Antibody Fv variants against a DUF433 domain-containing protein

A tryptophan set in a helix, with polar and charged loops nearby, marked the binding site on the target, a DUF433 domain-containing protein from Nostocales. All structures and binding outcomes described here were computed, and none was measured.

Target sequence: MTLKELEQQLLALSPGEKLQAIHLLAQSLGNHWQGIEKTPRVSGGEACIAKTRIPVWVLVEARRLGYSDADLLTSYPTITATDLANAWVYAEAHPDEIELAIERNEVA

Starting Fv: VH: EVQLVESGGGLVQPGRSLRLSCTASGFIFRFFGMDWVRQAPGKGLEWVAEILPSYDGGHTEYAESVKGRFTISRDDSKSIVYLQMNSLRTEDTALYYCTRPQYYYDDGYSFNIMAVWGKGTTVTVSS VL: DIQMTQSPSSVSASVGDRVTITCRASQSISDYLNWYQQKPGKAPKLLIVKASSLQSGVPSRFSGSGSGTDFTLTISSLQPEDFASYFCQQAYDSPWTFGGGTKVEME

Folding the sequences together gives this model.
Amino acid sequence: MTLKELEQQLLALSPGEKLQAIHLLAQSLGNHWQGIEKTPRVSGGEACIAKTRIPVWVLVEARRLGYSDADLLTSYPTITATDLANAWVYAEAHPDEIELAIERNEVA
Amino acid sequence: EVQLVESGGGLVQPGRSLRLSCTASGFIFRFFGMDWVRQAPGKGLEWVAEILPSYDGGHTEYAESVKGRFTISRDDSKSIVYLQMNSLRTEDTALYYCTRPQYYYDDGYSFNIMAVWGKGTTVTVSS
Amino acid sequence: DIQMTQSPSSVSASVGDRVTITCRASQSISDYLNWYQQKPGKAPKLLIVKASSLQSGVPSRFSGSGSGTDFTLTISSLQPEDFASYFCQQAYDSPWTFGGGTKVEME
């Protein structure tokens, strides 16, 4: 069964059912986010794009400072648009984690 | 537009010191590591030193040929990376580039890709 | 340290020629090899990442291949702006070492 086959059913859910489905899917993912890894010796163990030292919080802060996805891909020549999409999905699912990381790293 | 502008090069006698600066603009400096790479006249490229972003520990590494004599440092508030060169030798004569690398991490290994380069500053060590 | 042996040291070629440059590592570096172009009086420019990934804005006549210890940069049809020096760089382990360079010059 593919997501395409489920699309109509998912979009037909009530608002409360959609929230429950999102929670269920998030729980099923656990610590295995696509394309995002936490590695103890990389950026203090913060969530990074897999196989890189680029933390998700850095990308989120750059976006807030006005950087587009295109600007980020130019700045990081080894990552792809899919890598960025994975980072954005992670950030939306972990807003408190990302905010804390940004706050921890604002000290000059 | 991304720019790296090196300065501080010059003619110095062996045993003396010199500090190079690299001023960065067009990007959020504190998000990136920085490297120094040199090129002796008519020769190839030699990596000299690296410094990671502060959020990644601010760690430094040096080529064996300069270890103990050169120090890389950064000032994120001014967007400047420095190379302090002490006990200079004639073989340190080169064009010195600063570069903005991207580092990979995979299975305990780091990788270095030098995507952005400055124009370089010349250091001549001669009697 | 990982030594990078690059050959030839120079090549004389004409516009339209196919040019092949090779780079050999003293130990396996997987596909962690970058290629740079350097024109006289200019800084190096990144061409290829991880043996074969062409950087944005680099013409498709440039291609890279290889894995392990043996790597190749190919210019399929040399253009006037391609007369330059080319360097490989291993990105596998510090210290980040470069090949000795290949100067591509007009015949």
């Amino acid at each position: 069964m593919t997501l395409k086959e489920l699309e109509q059913q998912l979009l037909a859910l009530s608002p409360g059912e959609k929230l429950q489905a999102i929670h269920l899917l998030a729980q099923s993912l656990g610590n295995h986010w696509q394309g995002i890894e936490k590695t103890p010796r990389v950026s203090g163990g913060e969530a990074c794009i897999a196989k890189t030292r680029i933390p998700v919080w850095v990308l989120v802060e750059a976006r807030r400072l006005g950087y587009s996805d295109a600007d980020l891909l130019t700045s990081y020549p080894t990552i792809t648009a899919t890598d960025l999409a994975n980072a954005w999905v992670y950030a939306e699912a972990h807003p408190d984690e990302i905010e804390l990381a940004i706050e921890r790293n604002e000290v000059a | 537009e991304v720019q790296l502008v090196e300065s501080g090069g010059g003619l110095v006698q062996p045993g003396r010191s010199l500090r190079l600066s690299c001023t960065a603009s067009g990007f959020i400096f504190r998000f990136f590591g920085m490297d120094w790479v040199r090129q002796a006249p008519g020769k190839g490229l030699e990596w000299v030193a690296e410094i990671l972003p502060s959020y990644d520990g601010g760690h430094t590494e040096y080529a064996e040929s300069v270890k103990g004599r050169f120090t890389i440092s950064r000032d994120d508030s001014k967007s400047i990376v420095y190379l302090q060169m002490n006990s200079l030798r004639t073989e340190d004569t080169a064009l010195y580039y600063c570069t903005r690398p991207q580092y990979y991490y995979d299975d305990g290994y780091s990788f270095n890709i030098m995507a952005v380069w400055g124009k370089g500053t010349t250091v001549t060590v001669s009697s | 340290d990982i030594q990078m042996t690059q050959s030839p040291s120079s090549v004389s070629a004409s516009v339209g020629d196919r040019v092949t440059i090779t780079c050999r590592a003293s130990q396996s570096i997987s596909d962690y090899l970058n290629w740079y172009q350097q024109k006289p009086g200019k800084a190096p420019k990144l061409l290829i990442v991880k043996a074969s990934s062409l950087q944005s804005g680099v013409p498709s006549r440039f291609s890279g291949s290889g894995s392990g210890t043996d790597f190749t940069l190919t210019i399929s049809s040399l253009q006037p702006e391609d007369f330059a020096s080319y360097f490989c760089q291993q990105a596998y382990d510090s210290p980040w070492t470069f090949g000795g360079g290949t100067k591509v010059e007009m015949e």

Residues were numbered sequentially along each chain, not by an antibody scheme. The heavy chain formed the starting interface: CDR-H1 lay against the target helix bearing V58 and E61, CDR-H2 met target S43 and W57, and CDR-H3 reached the loops around target K51 and T78. Each mutant was made from, and compared with, the best design so far, called the working design.

1. Heavy F32M + light V49S replaced a phenylalanine that rested against target S75 and Y76 and a framework valine that only grazed target T78. The mutant was predicted to bind worse and was set aside. Heavy M32 touched only target Y76, light S49 made no lasting contact, and packing against target S43 and R53 thinned elsewhere. A flexible methionine may have fitted less well than a flat ring, although the light-chain change could have contributed.

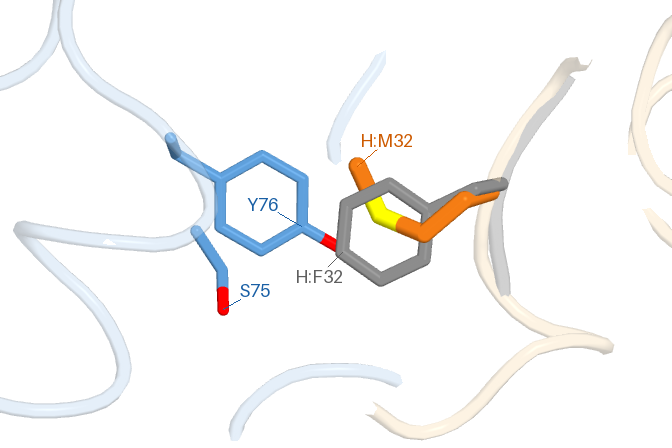
Heavy F32M beside target S75 and Y76, with the old side chain in gray, the new one in orange and target residues in blue. Each close-up shows one of several predicted models, with close polar atoms joined by dashes; the text counts only contacts that most of the models share.

2. Heavy F31L+Q102S altered a ring lying on target V58, E61 and A62 and a glutamine that touched target Y76 and hydrogen-bonded to T78. Binding was predicted to be weaker, and the starting design stayed. No reliable bound arrangement emerged, so the new contacts were unknown. Shrinking both side chains may have left CDR-H1 and CDR-H3 poorly supported.

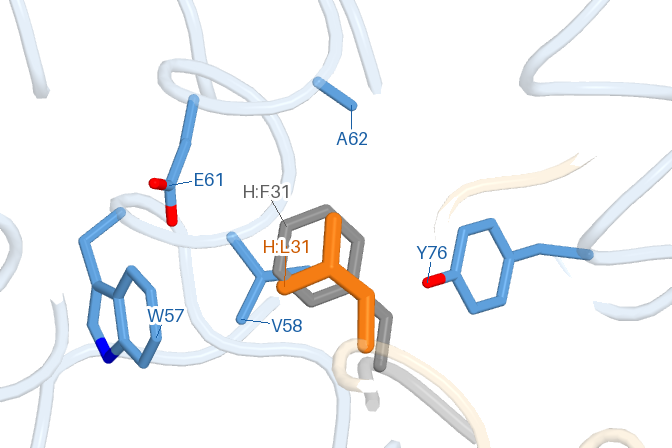
Heavy F31L with target W57, V58, E61 and A62.

3. Heavy G26D+Q102L changed the same glutamine and a glycine that brushed target Y67. The mutant was predicted to bind about equally well and was not adopted. Heavy D26 remained peripheral, while heavy L102 nestled among target I54, Y76, P77 and T78. Broader nonpolar contact may have offset the loss of hydrogen bonds from the glutamine and from heavy R100 to the target S75 backbone.

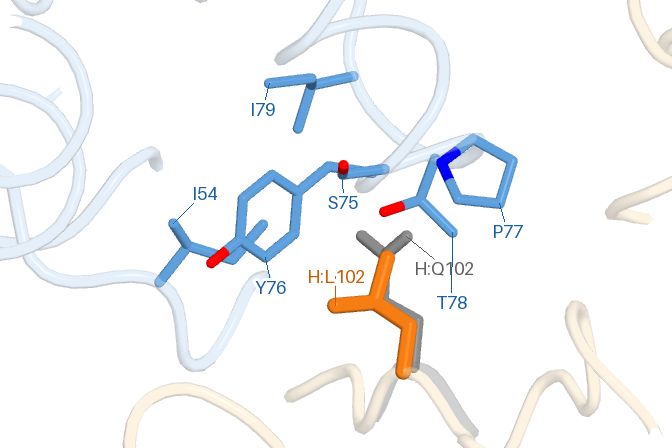
Heavy Q102L among target I54, Y76, P77 and T78.

4. Heavy F31H+D106E exchanged the phenylalanine on target V58, E61 and A62 and an aspartate salt-bridged to target K51. The mutant was predicted to bind better and became the working design. Heavy H31 kept the ring's contacts and added a hydrogen bond to target E61, while heavy E106 kept the salt bridge and also lay against the lysine. Either gain could have outweighed the loss of a backbone hydrogen bond between heavy I28 and target Y67.

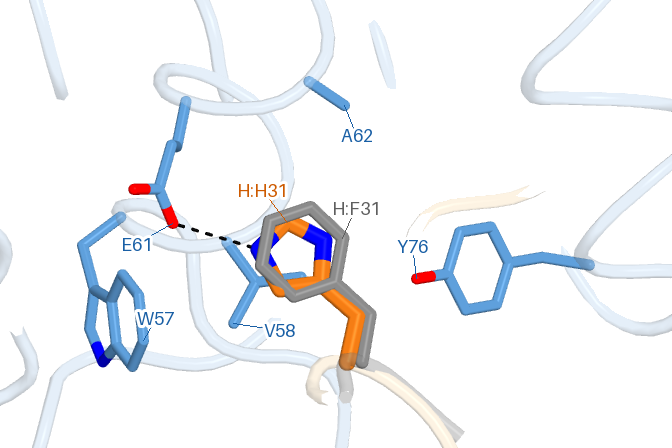
Heavy F31H facing target V58, E61 and A62.

5. Heavy I28L+Q102P replaced an isoleucine seated on target A62, L65 and Y67, along with the glutamine, which now touched target Y76, P77 and T78 and hydrogen-bonded to the threonine's backbone and side chain. The pair was expected to hurt binding greatly and was dropped. The Fv could not be placed with confidence. Proline cannot donate hydrogen bonds and may have distorted CDR-H3, but its effect was not separated from the leucine's.

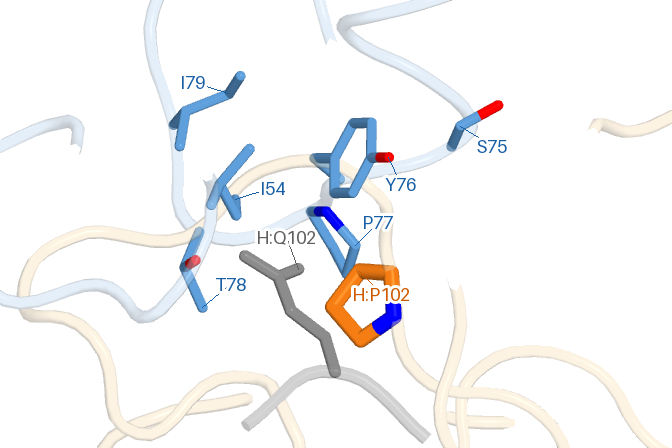
Heavy Q102P, overlaid on the earlier design's pose, with target Y76, P77 and T78.

6. Heavy F27I+Q102I changed a phenylalanine at the fringe of target Y67 and, again, the glutamine bonded to target T78. The mutant was predicted to bind more weakly and was not kept. Heavy I27 stayed marginal, heavy I102 touched target Y76 and P77 but not T78, and heavy Y104 came away from target K51. Branching close to the backbone may have denied isoleucine the reach that leucine had shown.

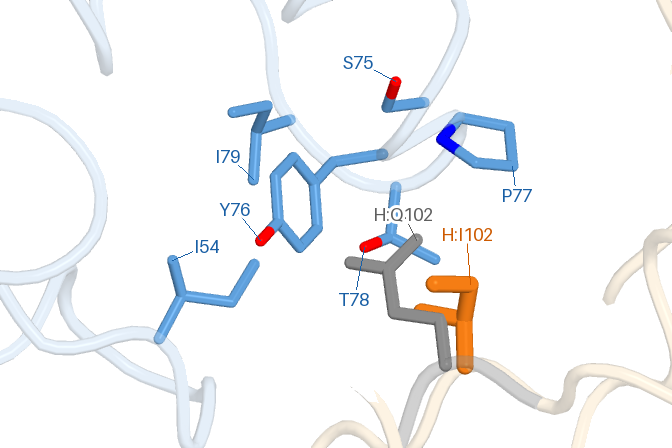
Heavy Q102I next to target Y76, P77 and T78.

7. Heavy G26I+I28T replaced the glycine, whose backbone now hydrogen-bonded to target Y67, and the isoleucine on target A62, L65 and Y67. These changes were expected to hurt, and the working design stood. Both new residues only skimmed the target. Contacts gained nearby, including heavy F27 with target L65, apparently did not compensate for losing the bond and putting a small polar residue on a hydrophobic patch.

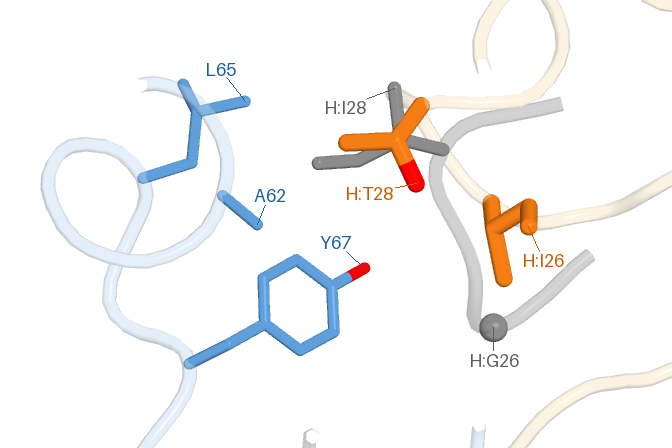
Heavy G26I+I28T near target A62, L65 and Y67.

8. Heavy S54K+F111W changed residues in CDR-H2 and CDR-H3 that had no persistent contact with the target. The mutant was predicted to bind more tightly, and both changes were carried forward. Heavy K54 still made no regular contact, heavy W111 just reached target T78, and heavy Q102 lost a hydrogen bond to that threonine. The contacts did not explain the improvement.

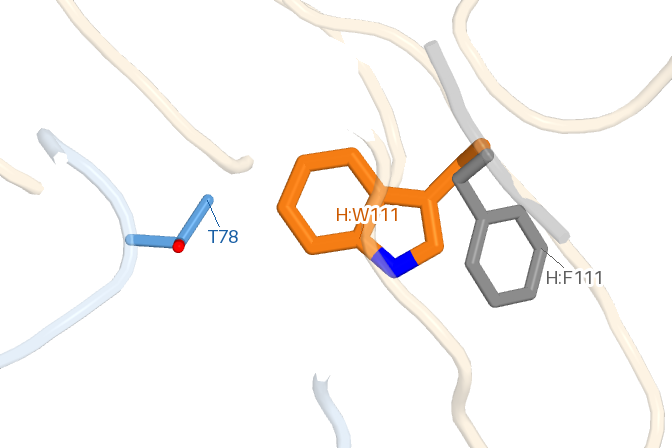
Heavy F111W with target T78.

9. Heavy D56L+Y105R removed an aspartate that salt-bridged to target R53 and hydrogen-bonded to the S43 backbone, and a tyrosine that covered target T39 and V42 and bonded backbone to backbone with K51. The mutant was predicted to bind far worse and was discarded. Heavy L56 touched target S43 and R53 without the polar bonds, heavy R105 lay against target T52 and R53, and heavy E106 lost its salt bridge. Taking away the target arginine's acidic partner while adding a positive charge beside it was probably unfavorable.

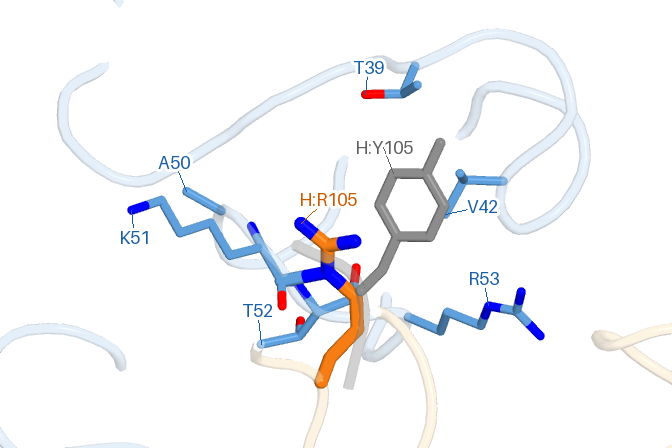
Heavy Y105R with target T39, V42, K51, T52 and R53.

10. Heavy F32W+E106Y replaced the ring on target Y76 and the glutamate paired with target K51. The combination was expected to hurt binding and was left behind. Heavy W32 contacted target S75 and Y76, and heavy Y106 still lay along target K51. Loss of the salt bridge was a likely cost, though the bulkier tryptophan could also have mattered.

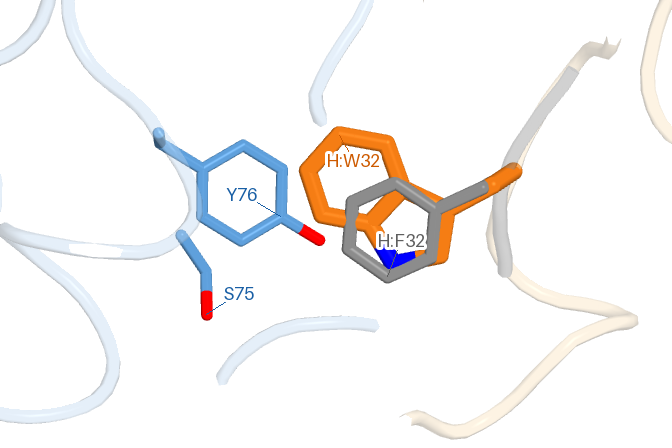
Heavy F32W beside target S75 and Y76.

11. Heavy F32I+R100N altered the same ring and an arginine hydrogen-bonded to the target S75 backbone. Predicted binding was much weaker, so the working design was retained. Heavy I32 made no sustained contact, and heavy N100 scarcely reached target S75. Both replacements were probably too short to hold this stretch of the target.

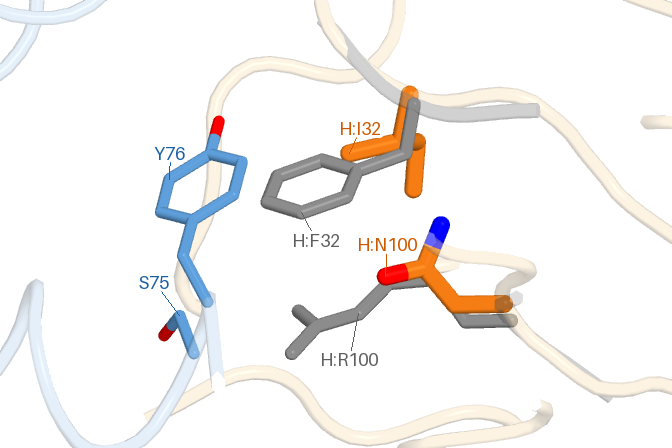
Heavy F32I+R100N with target S75 and Y76.

12. Heavy R30N+Y104H exchanged an arginine salt-bridged to target E61 and a tyrosine resting on target T52 and T78. The pair was expected to help, and this mutant became the working design. Heavy N30 touched target V107, and heavy H104 kept the tyrosine's contacts while hydrogen-bonding to target T78. Heavy Q102 also regained bonds to that threonine's backbone and side chain. This polar network may have outweighed the loss of the salt bridge and of backbone bonds from heavy G26 and Y105.

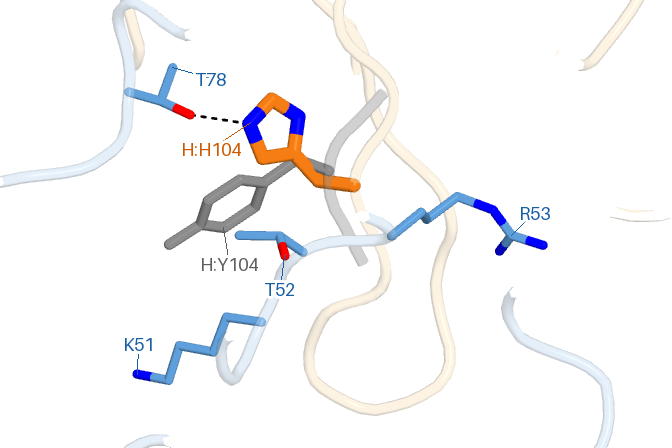
Heavy Y104H among target K51, T52, R53 and T78.

13. Heavy H31F+Q102T changed the histidine hydrogen-bonded to target E61 and the glutamine bonded to target T78. The mutant was predicted to bind far more weakly and was not taken further. Heavy F31 kept the packing without the hydrogen bond, while heavy T102 made only glancing contact with target S75, Y76 and P77. Because the starting design had accommodated this phenylalanine, the short, branched threonine was the likelier main cause, though neither change was tested alone.

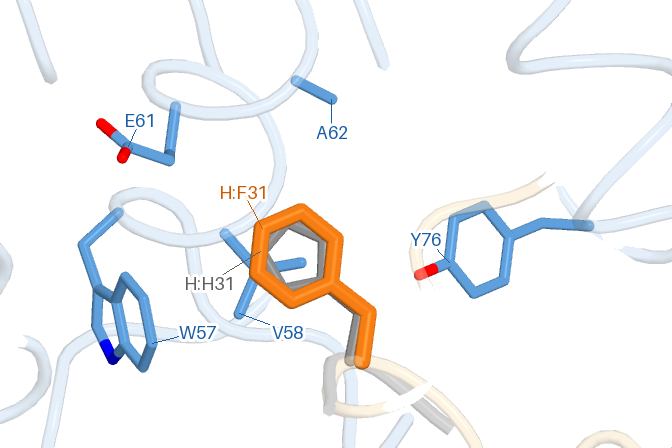
Heavy H31F facing target V58, E61 and A62.

14. Heavy Y55Q+I113M replaced a tyrosine spread over target S43, P55, W57 and V58 and an isoleucine against target P77. The changes were expected to hurt severely and were not adopted. No dependable model of the complex was obtained. Glutamine probably could not replace a broad ring on this largely nonpolar surface, although the methionine may have shared the cost.

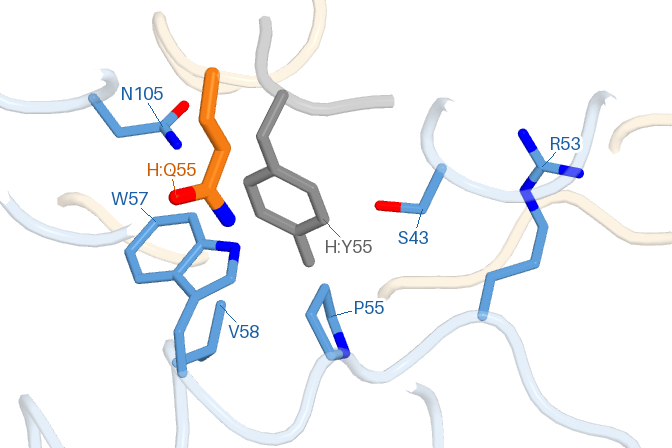
Heavy Y55Q with target S43, P55, W57 and V58.

The best design overall was mutant 12, which carried heavy R30N+F31H+S54K+Y104H+D106E+F111W and an unchanged light chain. It was predicted to bind far better than the starting Fv, and its interface was modelled with confidence.

Final Fv: VH: EVQLVESGGGLVQPGRSLRLSCTASGFIFNHFGMDWVRQAPGKGLEWVAEILPKYDGGHTEYAESVKGRFTISRDDSKSIVYLQMNSLRTEDTALYYCTRPQYHYEDGYSWNIMAVWGKGTTVTVSS VL: DIQMTQSPSSVSASVGDRVTITCRASQSISDYLNWYQQKPGKAPKLLIVKASSLQSGVPSRFSGSGSGTDFTLTISSLQPEDFASYFCQQAYDSPWTFGGGTKVEME

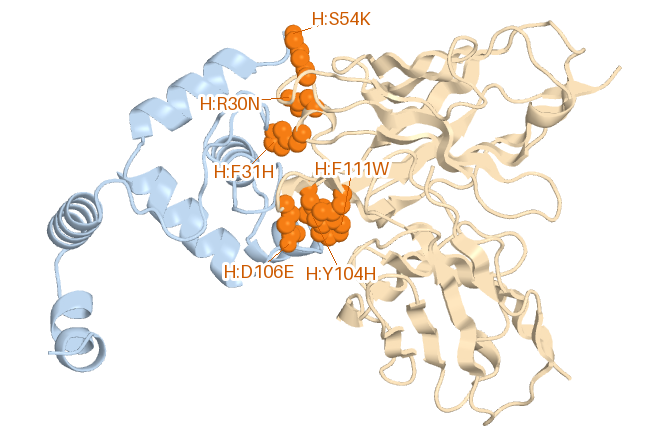
The whole final complex, with the target in pale blue, the Fv in pale orange and side chains that differ from the start as orange spheres.

Since all changes came in pairs, preferences at single positions remained inferences. On the target's nonpolar surfaces, the predictions favored hydrophobic or aromatic side chains: heavy I28 on target A62, L65 and Y67, heavy F32 on target Y76, and heavy Y55 on target P55, W57 and V58. Beside polar groups they favored rings that could also hydrogen-bond, with heavy H31 at target E61 and heavy H104 at target T78. Acidic heavy D56 and E106 suited target R53 and K51, and the long heavy R100 reached the target S75 backbone. Heavy position 102 appeared to need a side chain that reached target T78, as glutamine and leucine did.

The predictions argued against serine, proline or β-branched residues at heavy 102, a small polar residue at heavy 28, and loss of the rings at heavy 32 and 55. They also disfavored removing the acids that faced target K51 and R53, or placing an arginine beside those residues at heavy 105.